# Residue replacements in a minibinder for a Paracoccus permease

The target is a permease from Paracoccus, or possibly one domain of it.

Target sequence: MQEPEIDNGRPDGVLAEGPDGLSLPDLSDLMQAGVAGEGADHQIDPAFLTTRAALEKAWVDYAACDHRAAEAGFATTDAGRAAMAGMDRIQHRIRDIETGLAARPAGNLAELRLKIALLSLDGQLRPEFEAGVLADAMRLLAAREKG

Starting binder sequence: MSEFESLAKLREEAAKAIAEAKNKDEAKREVERLIEKYLPDFSEEDKAYYTKPYYKMIKDYFKRR

A model of the two together, with the target as the first chain:
């Protein structure tokens, strides 16, 4: 019954997930609205980049732990249960990282775009982060209008 | 059924449902159905927490080809 077929043909990169669905290209469209003319790499505080790397590593660790849980039969063995507990611990760490990121004010639109990308689920910004991200956006847009 | 057993069944059925889905939208609907099937008494916050890895799995699966 199991068919491991994969046939999607999507070419887009691995930017963090954007609004509305599981598509990172939707975030690329938002980047055009924000800071296309300002250059992003040198404007991003290293703390945001460190957070991105920590999230990427945590998801890799989650996948490895998930693989071990599957090999051990998930809840049918003590080893499987231990791996599933490990997956849960990694998910809590991911949530802690995301919470810290949400609390860090974005100092420019490039940082805000990255923050939105990293805090989105299935291409949609998670509800618990909407107010803080909106406050960042309003503050930054107001600052740009005033020069 | 213990919480670990529910999460394990969810994981196994979600992986199969994603592999069999025609597109991302169908895979997402199936994952959401399975969350309600195995974790019906979880808060909305906890359901979203456990949904997130599957939505990432869907993204990775359909991006690959």
């Amino acid at each position: 019954m199991q068919e491991p077929e994969i046939d999607n043909g999507r070419p887009d990169g691995v930017l963090a997930e954007g609004p509305d669905g599981l598509s990172l290209p939707d975030l690329s469209d938002l980047m055009q609205a924000g800071v296309a003319g300002e250059g992003a790499d040198h404007q991003i505080d290293p703390a945001f980049l460190t957070t991105r790397a920590a999230l990427e590593k945590a998801w890799v660790d989650y996948a490895a732990c998930d693989h071990r849980a599957a090999e051990a039969g998930f809840a049918t063995t003590d080893a499987g249960r231990a791996a599933m507990a490990g997956m849960d611990r990694i998910q809590h760490r991911i949530r802690d990282i995301e919470t810290g990121l949400a609390a860090r004010p974005a100092g420019n639109l490039a940082e805000l775009r990255l923050k939105i990308a990293l805090l989105s689920l299935d291409g949609q910004l998670r509800p618990e982060f909407e107010a803080g991200v909106l406050a960042d956006a309003m503050r930054l847009l107001a600052a740009r209008e005033k020069g | 059924m213990s919480e670990f057993e529910s999460l394990a069944k969810l994981r196994e059925e979600a992986a199969k449902a994603i592999a069999e889905a025609k597109n991302k939208d169908e895979a997402k609907r199936e994952v959401e159905r399975l969350i309600e099937k195995y974790l019906p008494d979880f808060s909305e916050e906890d359901k979203a927490y456990y949904t997130k890895p599957y939505y990432k799995m869907i993204k990775d699966y359909f991006k690959r080809r």

Every structure and outcome here reflects a computer model's reading of the interface rather than a measurement.

## Y49R

What happens when arginine replaces the binder's Y49?

Prediction: The modelled interface deteriorates. In helix 3, the tyrosine lies against target Q91 and R95 and hydrogen-bonds to the backbone of H92. With arginine, the binder has no reliable placement, perhaps because a flexible cation is a poor substitute for a ring beside R95.

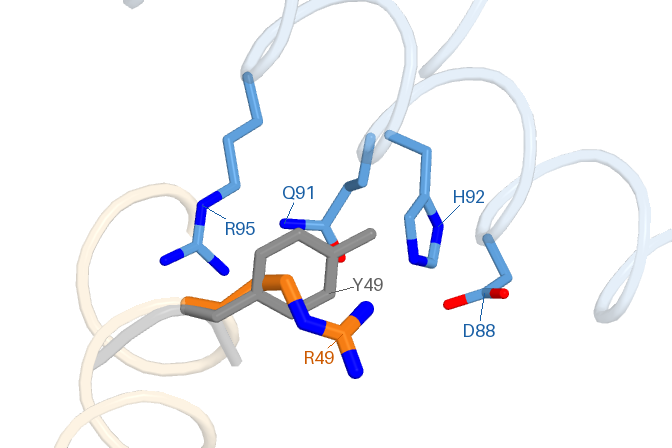
Y49R overlaid on the earlier pose near target D88, Q91, H92 and R95, with the old side chain gray, the new one orange and target residues blue. Each close-up shows one of several predicted models, with close polar atoms joined by dashes; the discussion ignores those that don't recur across predictions.

## Y49P

How does proline fare at the same position?

Prediction: Y49P is expected to diminish binding, and the pose is again uncertain. Proline supplies neither the aromatic ring nor the hydroxyl, and it may also distort helix 3.

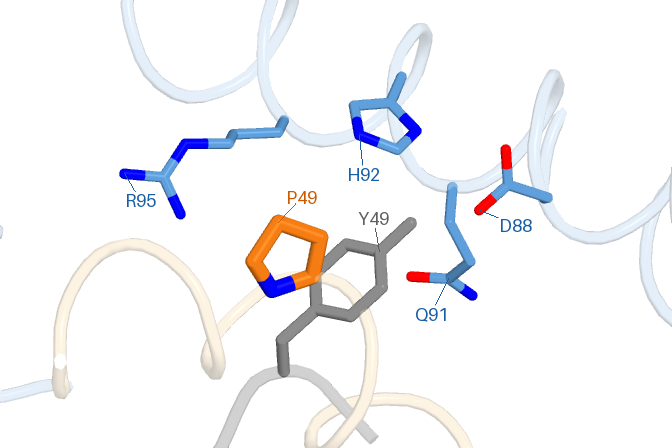
Y49P beside target D88, Q91, H92 and R95.

## P53W and I58M

What do P53W and I58M do together in helix 3?

Prediction: The modelled interface worsens. Binder P53 nestles against target W59, Y62 and Q91, while I58 has no consistent contact. The candidate finds no dependable pose. Tryptophan may be too bulky for the proline's spot, though I58M could also contribute.

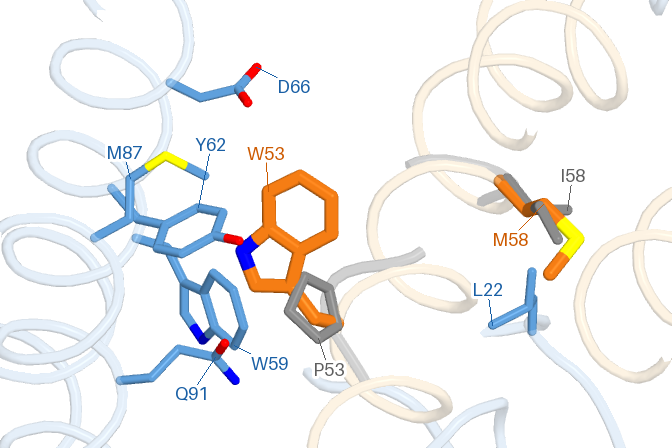
P53W and I58M overlaid on the earlier pose, with target residues including W59, Y62 and Q91.

## R65I

Does isoleucine in place of the binder's last residue matter?

Prediction: R65I is predicted to diminish binding. The pose becomes uncertain even though this loop arginine has no regular partner on the target, so the contacts offer no explanation.

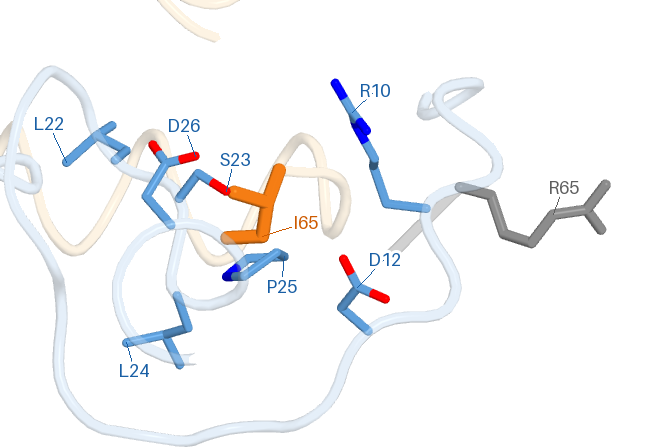
R65I overlaid on the earlier pose near target R10, D12 and L22 through D26.

## A8G and K59V

What follows from A8G in helix 1 and K59V in helix 3?

Prediction: The modelled interface improves, and this candidate becomes the running best. Binder A8 rests against target M84, whereas glycine only grazes M84 and F74. Binder K59 has no lasting contact, but valine meets target D122.

As the pose shifts, binder K24 gains a salt bridge to D122 and binder M57 reaches target Y62. The bridges from binder R11 and E45 to target D66 and R95, respectively, disappear. The extra contact around D122 may help, but neither replacement can take sole credit.

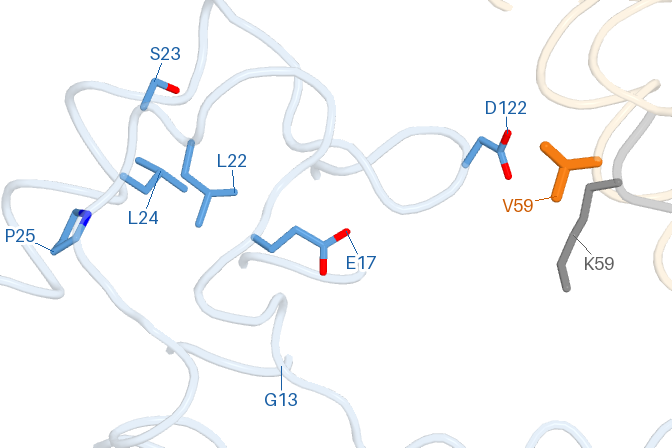
K59V with target residues including L22, L24 and D122.

## K56Y and V59A

How does the new running best respond to K56Y with V59A?

Prediction: The modelled interface deteriorates sharply, leaving no trustworthy pose. Binder K56 lies along target W59, and binder V59 touches target D122. A rigid ring may fit less well than lysine's flexible chain, and alanine has less reach than valine, so either could be responsible.

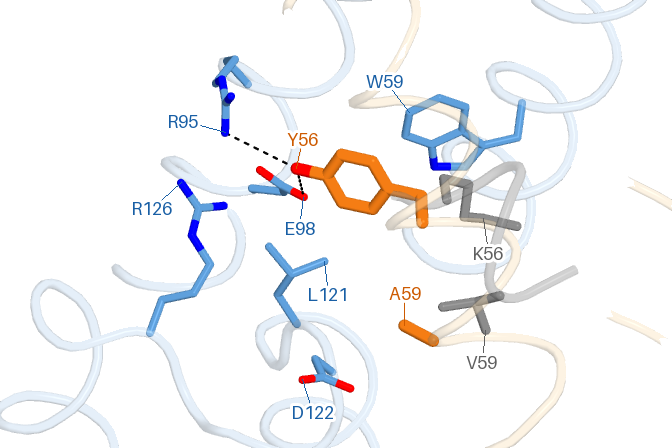
K56Y and V59A with target residues including W59, L121 and D122.

## K52L

What if leucine takes over from K52 in helix 3?

Prediction: K52L is predicted to boost binding greatly, and it joins the running best. The lysine touches target W59, L121 and R126 and forms a salt bridge with E98, but its positive charge sits close to that of R126. Leucine keeps only the R126 contact.

Elsewhere, binder R11 regains its bridge to target D66, while some packing is lost, including binder M57 against target Y62. Relief from charge repulsion plausibly outweighs the lost contacts.

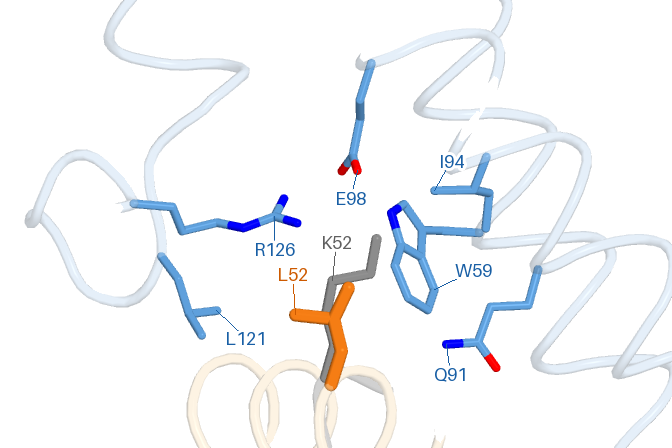
K52L among target W59, Q91, I94, E98, L121 and R126.

## E5A and K56E

What is the effect of pairing E5A with K56E?

Prediction: Expected binding falls steeply, and the binder cannot be placed with confidence. Its E5, in helix 1, only brushes target A75, whereas its K56 leans on target W59. Glutamate's shorter, negative side chain may suit that aromatic face poorly, although the pair does not isolate it.

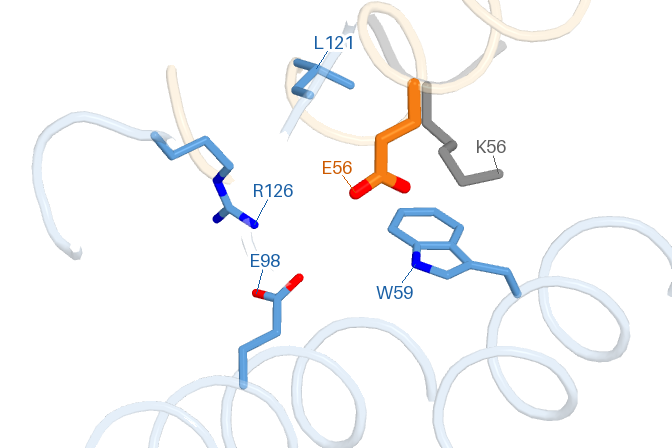
K56E overlaid on the earlier pose near target W59, E98, L121 and R126.

## K24S and K28Q

How do the neutral replacements K24S and K28Q play out in helix 2?

Prediction: The modelled interface deteriorates. Both lysines form salt bridges with target D122, and neither new residue holds a contact. The pose moves, separating binder F4 from target R81 and rearranging the hydrogen bonds of binder Y49 and Y50. Positive charge facing D122 appears useful.

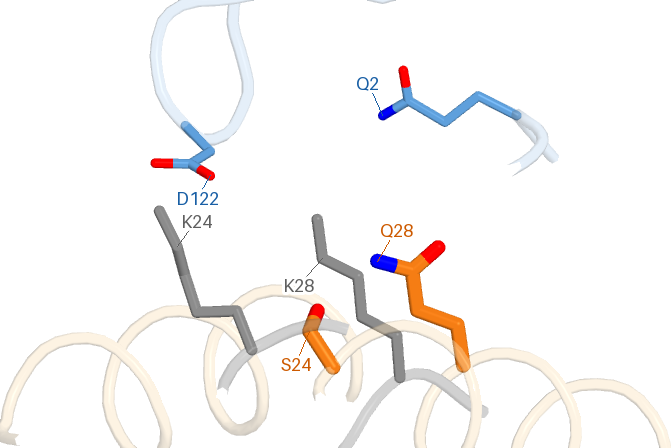
K24S and K28Q with target Q2 and D122.

## Y49N

What does asparagine do in place of binder Y49?

Prediction: Y49N is expected to diminish binding severely. In the running best, the tyrosine hydrogen-bonds to target D88 and H92 and lies against Q91 and H92. Asparagine keeps only a backbone hydrogen bond to Q91 and picks up contact with R95.

Binder Y50 reaches target D88 and Q91 in the shifted pose, apparently without compensating. As with arginine and proline, the likely problem is losing a ring that both packs and hydrogen-bonds.

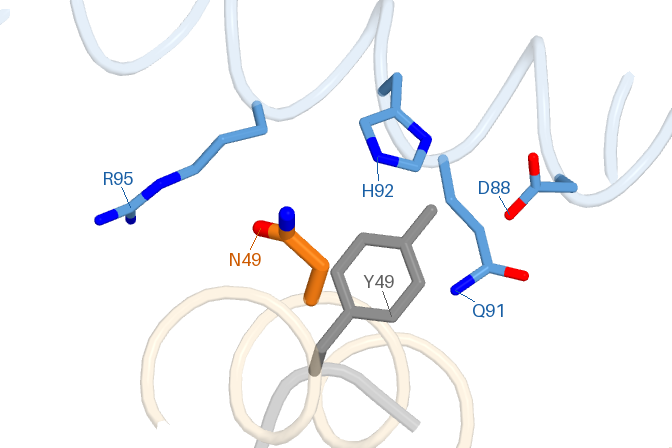
Y49N beside target D88, Q91, H92 and R95.

## F4M and L7P

What comes of F4M and L7P in helix 1?

Prediction: The modelled interface suffers badly, despite a new hydrogen bond from binder Y50 to target D88. Binder F4 sits against target R81 and M84, contacts that methionine fails to hold. Leucine and proline at position 7 both just skim M84. The missing ring, proline's tendency to break helices, or both could account for the drop.

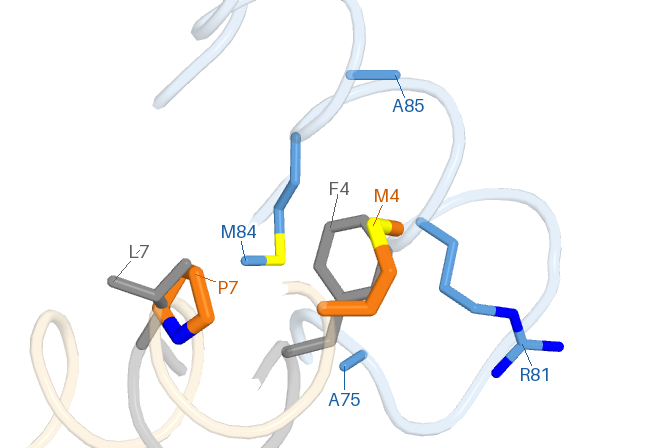
F4M and L7P near target A75, R81, M84 and A85.

## E12S

Does serine in place of binder E12 make a difference?

Prediction: The modelled interface is essentially unchanged, and the running best keeps its glutamate. Both residues touch target F74 from helix 1, suggesting that this contact needs neither a long side chain nor a charge.

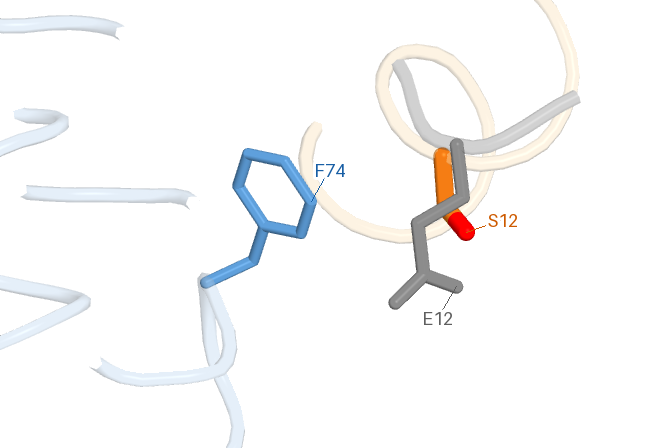
E12S beside target F74.

## A48R

What does arginine do at the binder's position 48, in helix 3?

Prediction: A48R is predicted to boost binding and is carried forward. Alanine makes no stable contact, while arginine reaches target E128 to form a salt bridge, a plausible source of the gain. Binder Y49 also trades its hydrogen bonds to target D88 and H92 for one to E98, and binder Y50 engages target D88 and Q91.

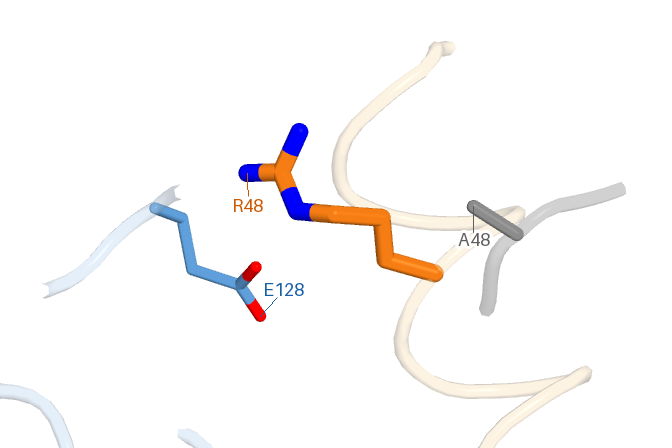
A48R with target E128.

## F4E and A21S

How does the running best take F4E together with A21S?

Prediction: The modelled interface deteriorates. Binder F4 now covers target M84 and A85, whereas glutamate touches R81 instead. Loop position 21 stays clear of the target with either residue.

The pose shifts, adding some helix 3 packing but breaking the hydrogen bonds to target E98 and D88. As with F4M, losing the ring beside M84 is a reasonable suspect, though neither candidate changes it alone.

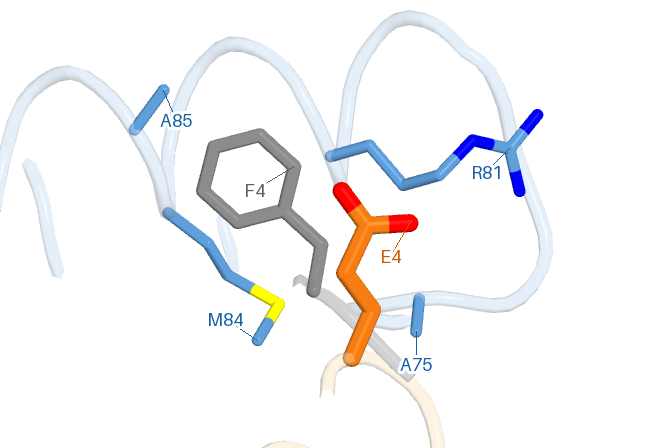
F4E near target A75, R81, M84 and A85.

## L7M and E45K

What happens with L7M in helix 1 and E45K in helix 3?

Prediction: The pair is expected to diminish binding. Methionine, like leucine, makes only glancing contact with target M84, and it also brushes D88. Binder E45 touches target R95, but lysine does not, possibly because like charges repel. In the altered pose, binder L52 reaches target L121, while binder Y49 loses its packing with target Q91 and its bond to E98.

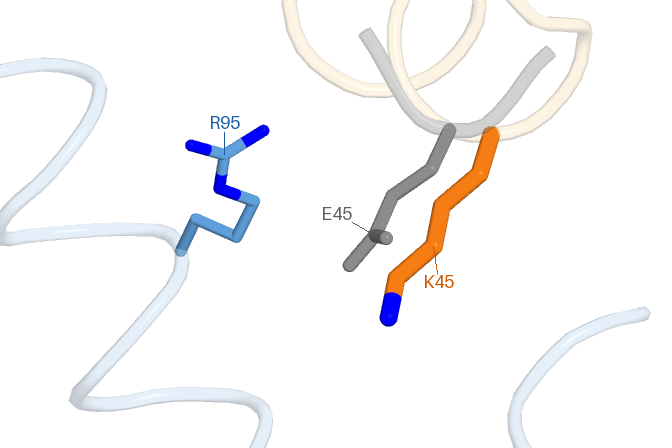
E45K with target R95.

## T51S

Does trimming binder T51 to serine have an effect?

Prediction: The modelled interface gets worse. Neither residue maintains a target contact from this spot in helix 3. Binder Y49 loses its hydrogen bond to target E98 and binder L52 gains contact with target L121, but the link to the missing methyl group is unclear.

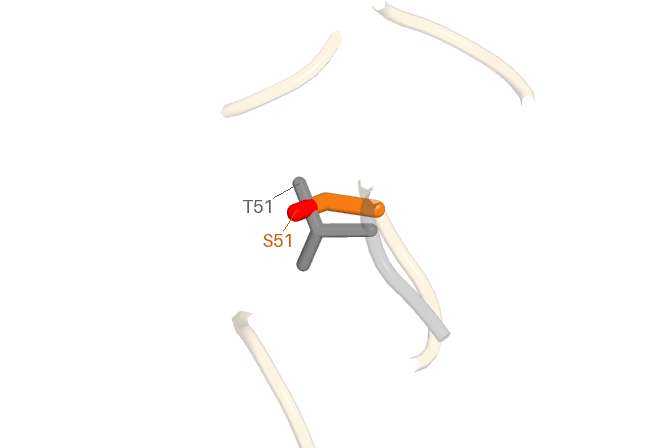
T51S, with no target residue near enough to be drawn.

## K47R

What about exchanging K47 for arginine in helix 3?

Prediction: Expected binding stays about level, and K47R is not adopted. Both side chains are positive, and neither engages the target consistently. The pose moves and binder Y49 loses its packing against target Q91, with little apparent consequence.

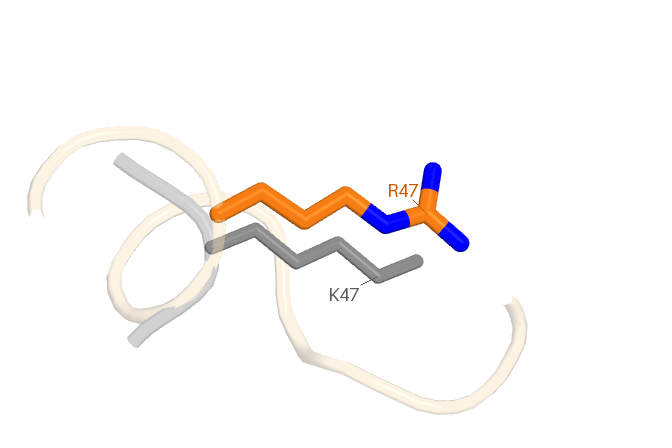
K47R, with no target residue within drawing range.

## P53R and K56R

How do two arginines, P53R and K56R, fare in helix 3?

Prediction: The modelled interface deteriorates greatly. Binder P53 fits against target W59 and Y62. Arginine there keeps the Y62 contact and adds hydrogen bonds to Y62 and Q91, but loses W59. Position 56 still touches W59 as the pose shifts.

New hydrogen bonds evidently need not mean a better design. Together with P53W, this hints that position 53 needs a compact residue, although both candidates carry a second replacement.

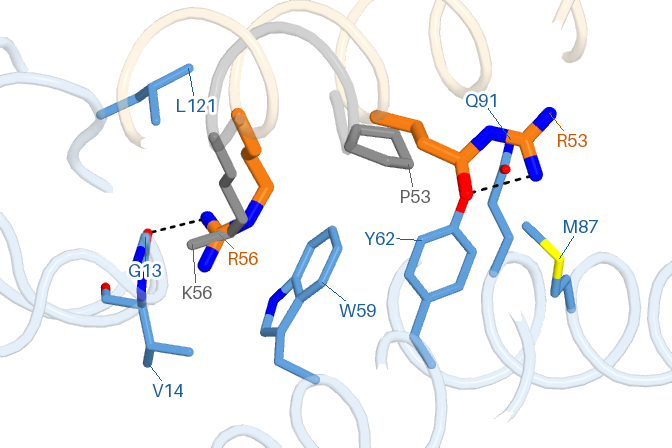
P53R and K56R with target residues including W59, Y62 and Q91.

## E32N and Y54N

What results from E32N in helix 2 and Y54N in helix 3?

Prediction: The pair is predicted to boost binding, and both are kept. Neither original residue has a persistent contact. Binder N32 just grazes target P4, and N54 stays off the target.

In the shifted pose, binder R11 gains target M87, and binder Y49 hydrogen-bonds to target D88 again instead of E98. Binder F4 loses target A85, and binder D46 loses a salt bridge to target R95. Any benefit seems indirect and cannot be assigned to one replacement.

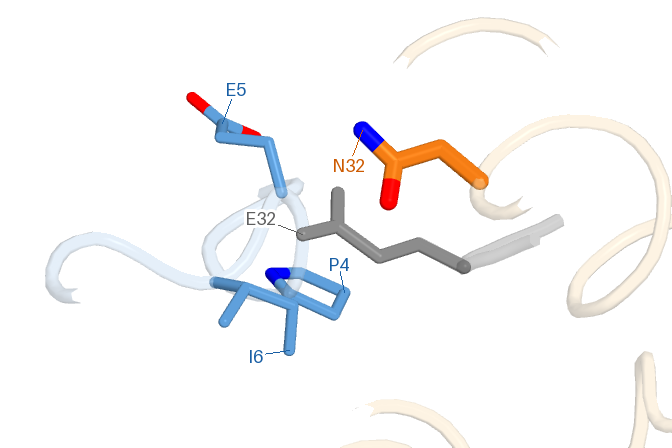
E32N near target P4, E5 and I6.

## The resulting design

The best design overall carries A8G, E32N, A48R, K52L, Y54N and K59V. Its modelled interface is confidently placed and far better than the starting one.

Final binder sequence: MSEFESLGKLREEAAKAIAEAKNKDEAKREVNRLIEKYLPDFSEEDKRYYTLPNYKMIVDYFKRR

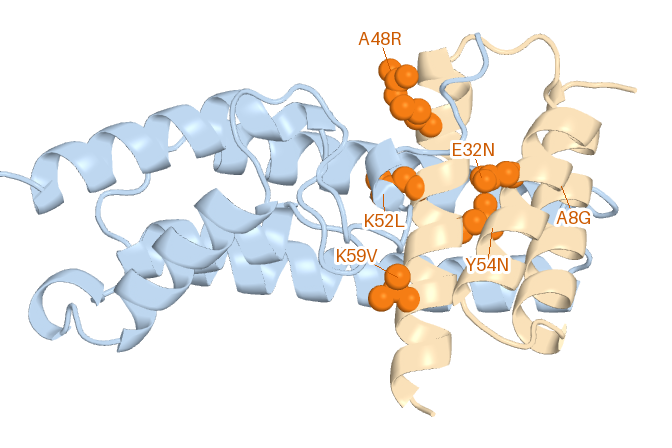
The final complex, with the target pale blue, the binder pale orange and the changed side chains as orange spheres.

## What the predictions favor

Helix 3 carries much of the interface. The predictions favor tyrosine at binder position 49, packing against target Q91 and H92 and hydrogen-bonding to D88 and H92. They also favor uncharged leucine at 52 beside target R126, and arginine at 48, although its bridge to target E128 gives way to contact with I6 in the final model.

With less certainty, since the evidence comes from paired replacements, they favor compact proline at 53 and lysine at 56 against target W59, and valine at 59 by target D122. Binder Y55 adds contact with target G9 and L121, and binder M57 with target Y62 and D66.

On helix 2, the preference is for positive residues at 24 and 28, facing target D122. On helix 1, phenylalanine at 4 appears to suit target A75, R81 and M84, while binder R11 bridges to target D66. Position 12 tolerates serine.

The predictions argue against lysine at 52, losing the rings at 4 and 49, large residues at 53, and removing both lysines that face D122. Even positions with no direct contact deserve care, as R65I and T51S show.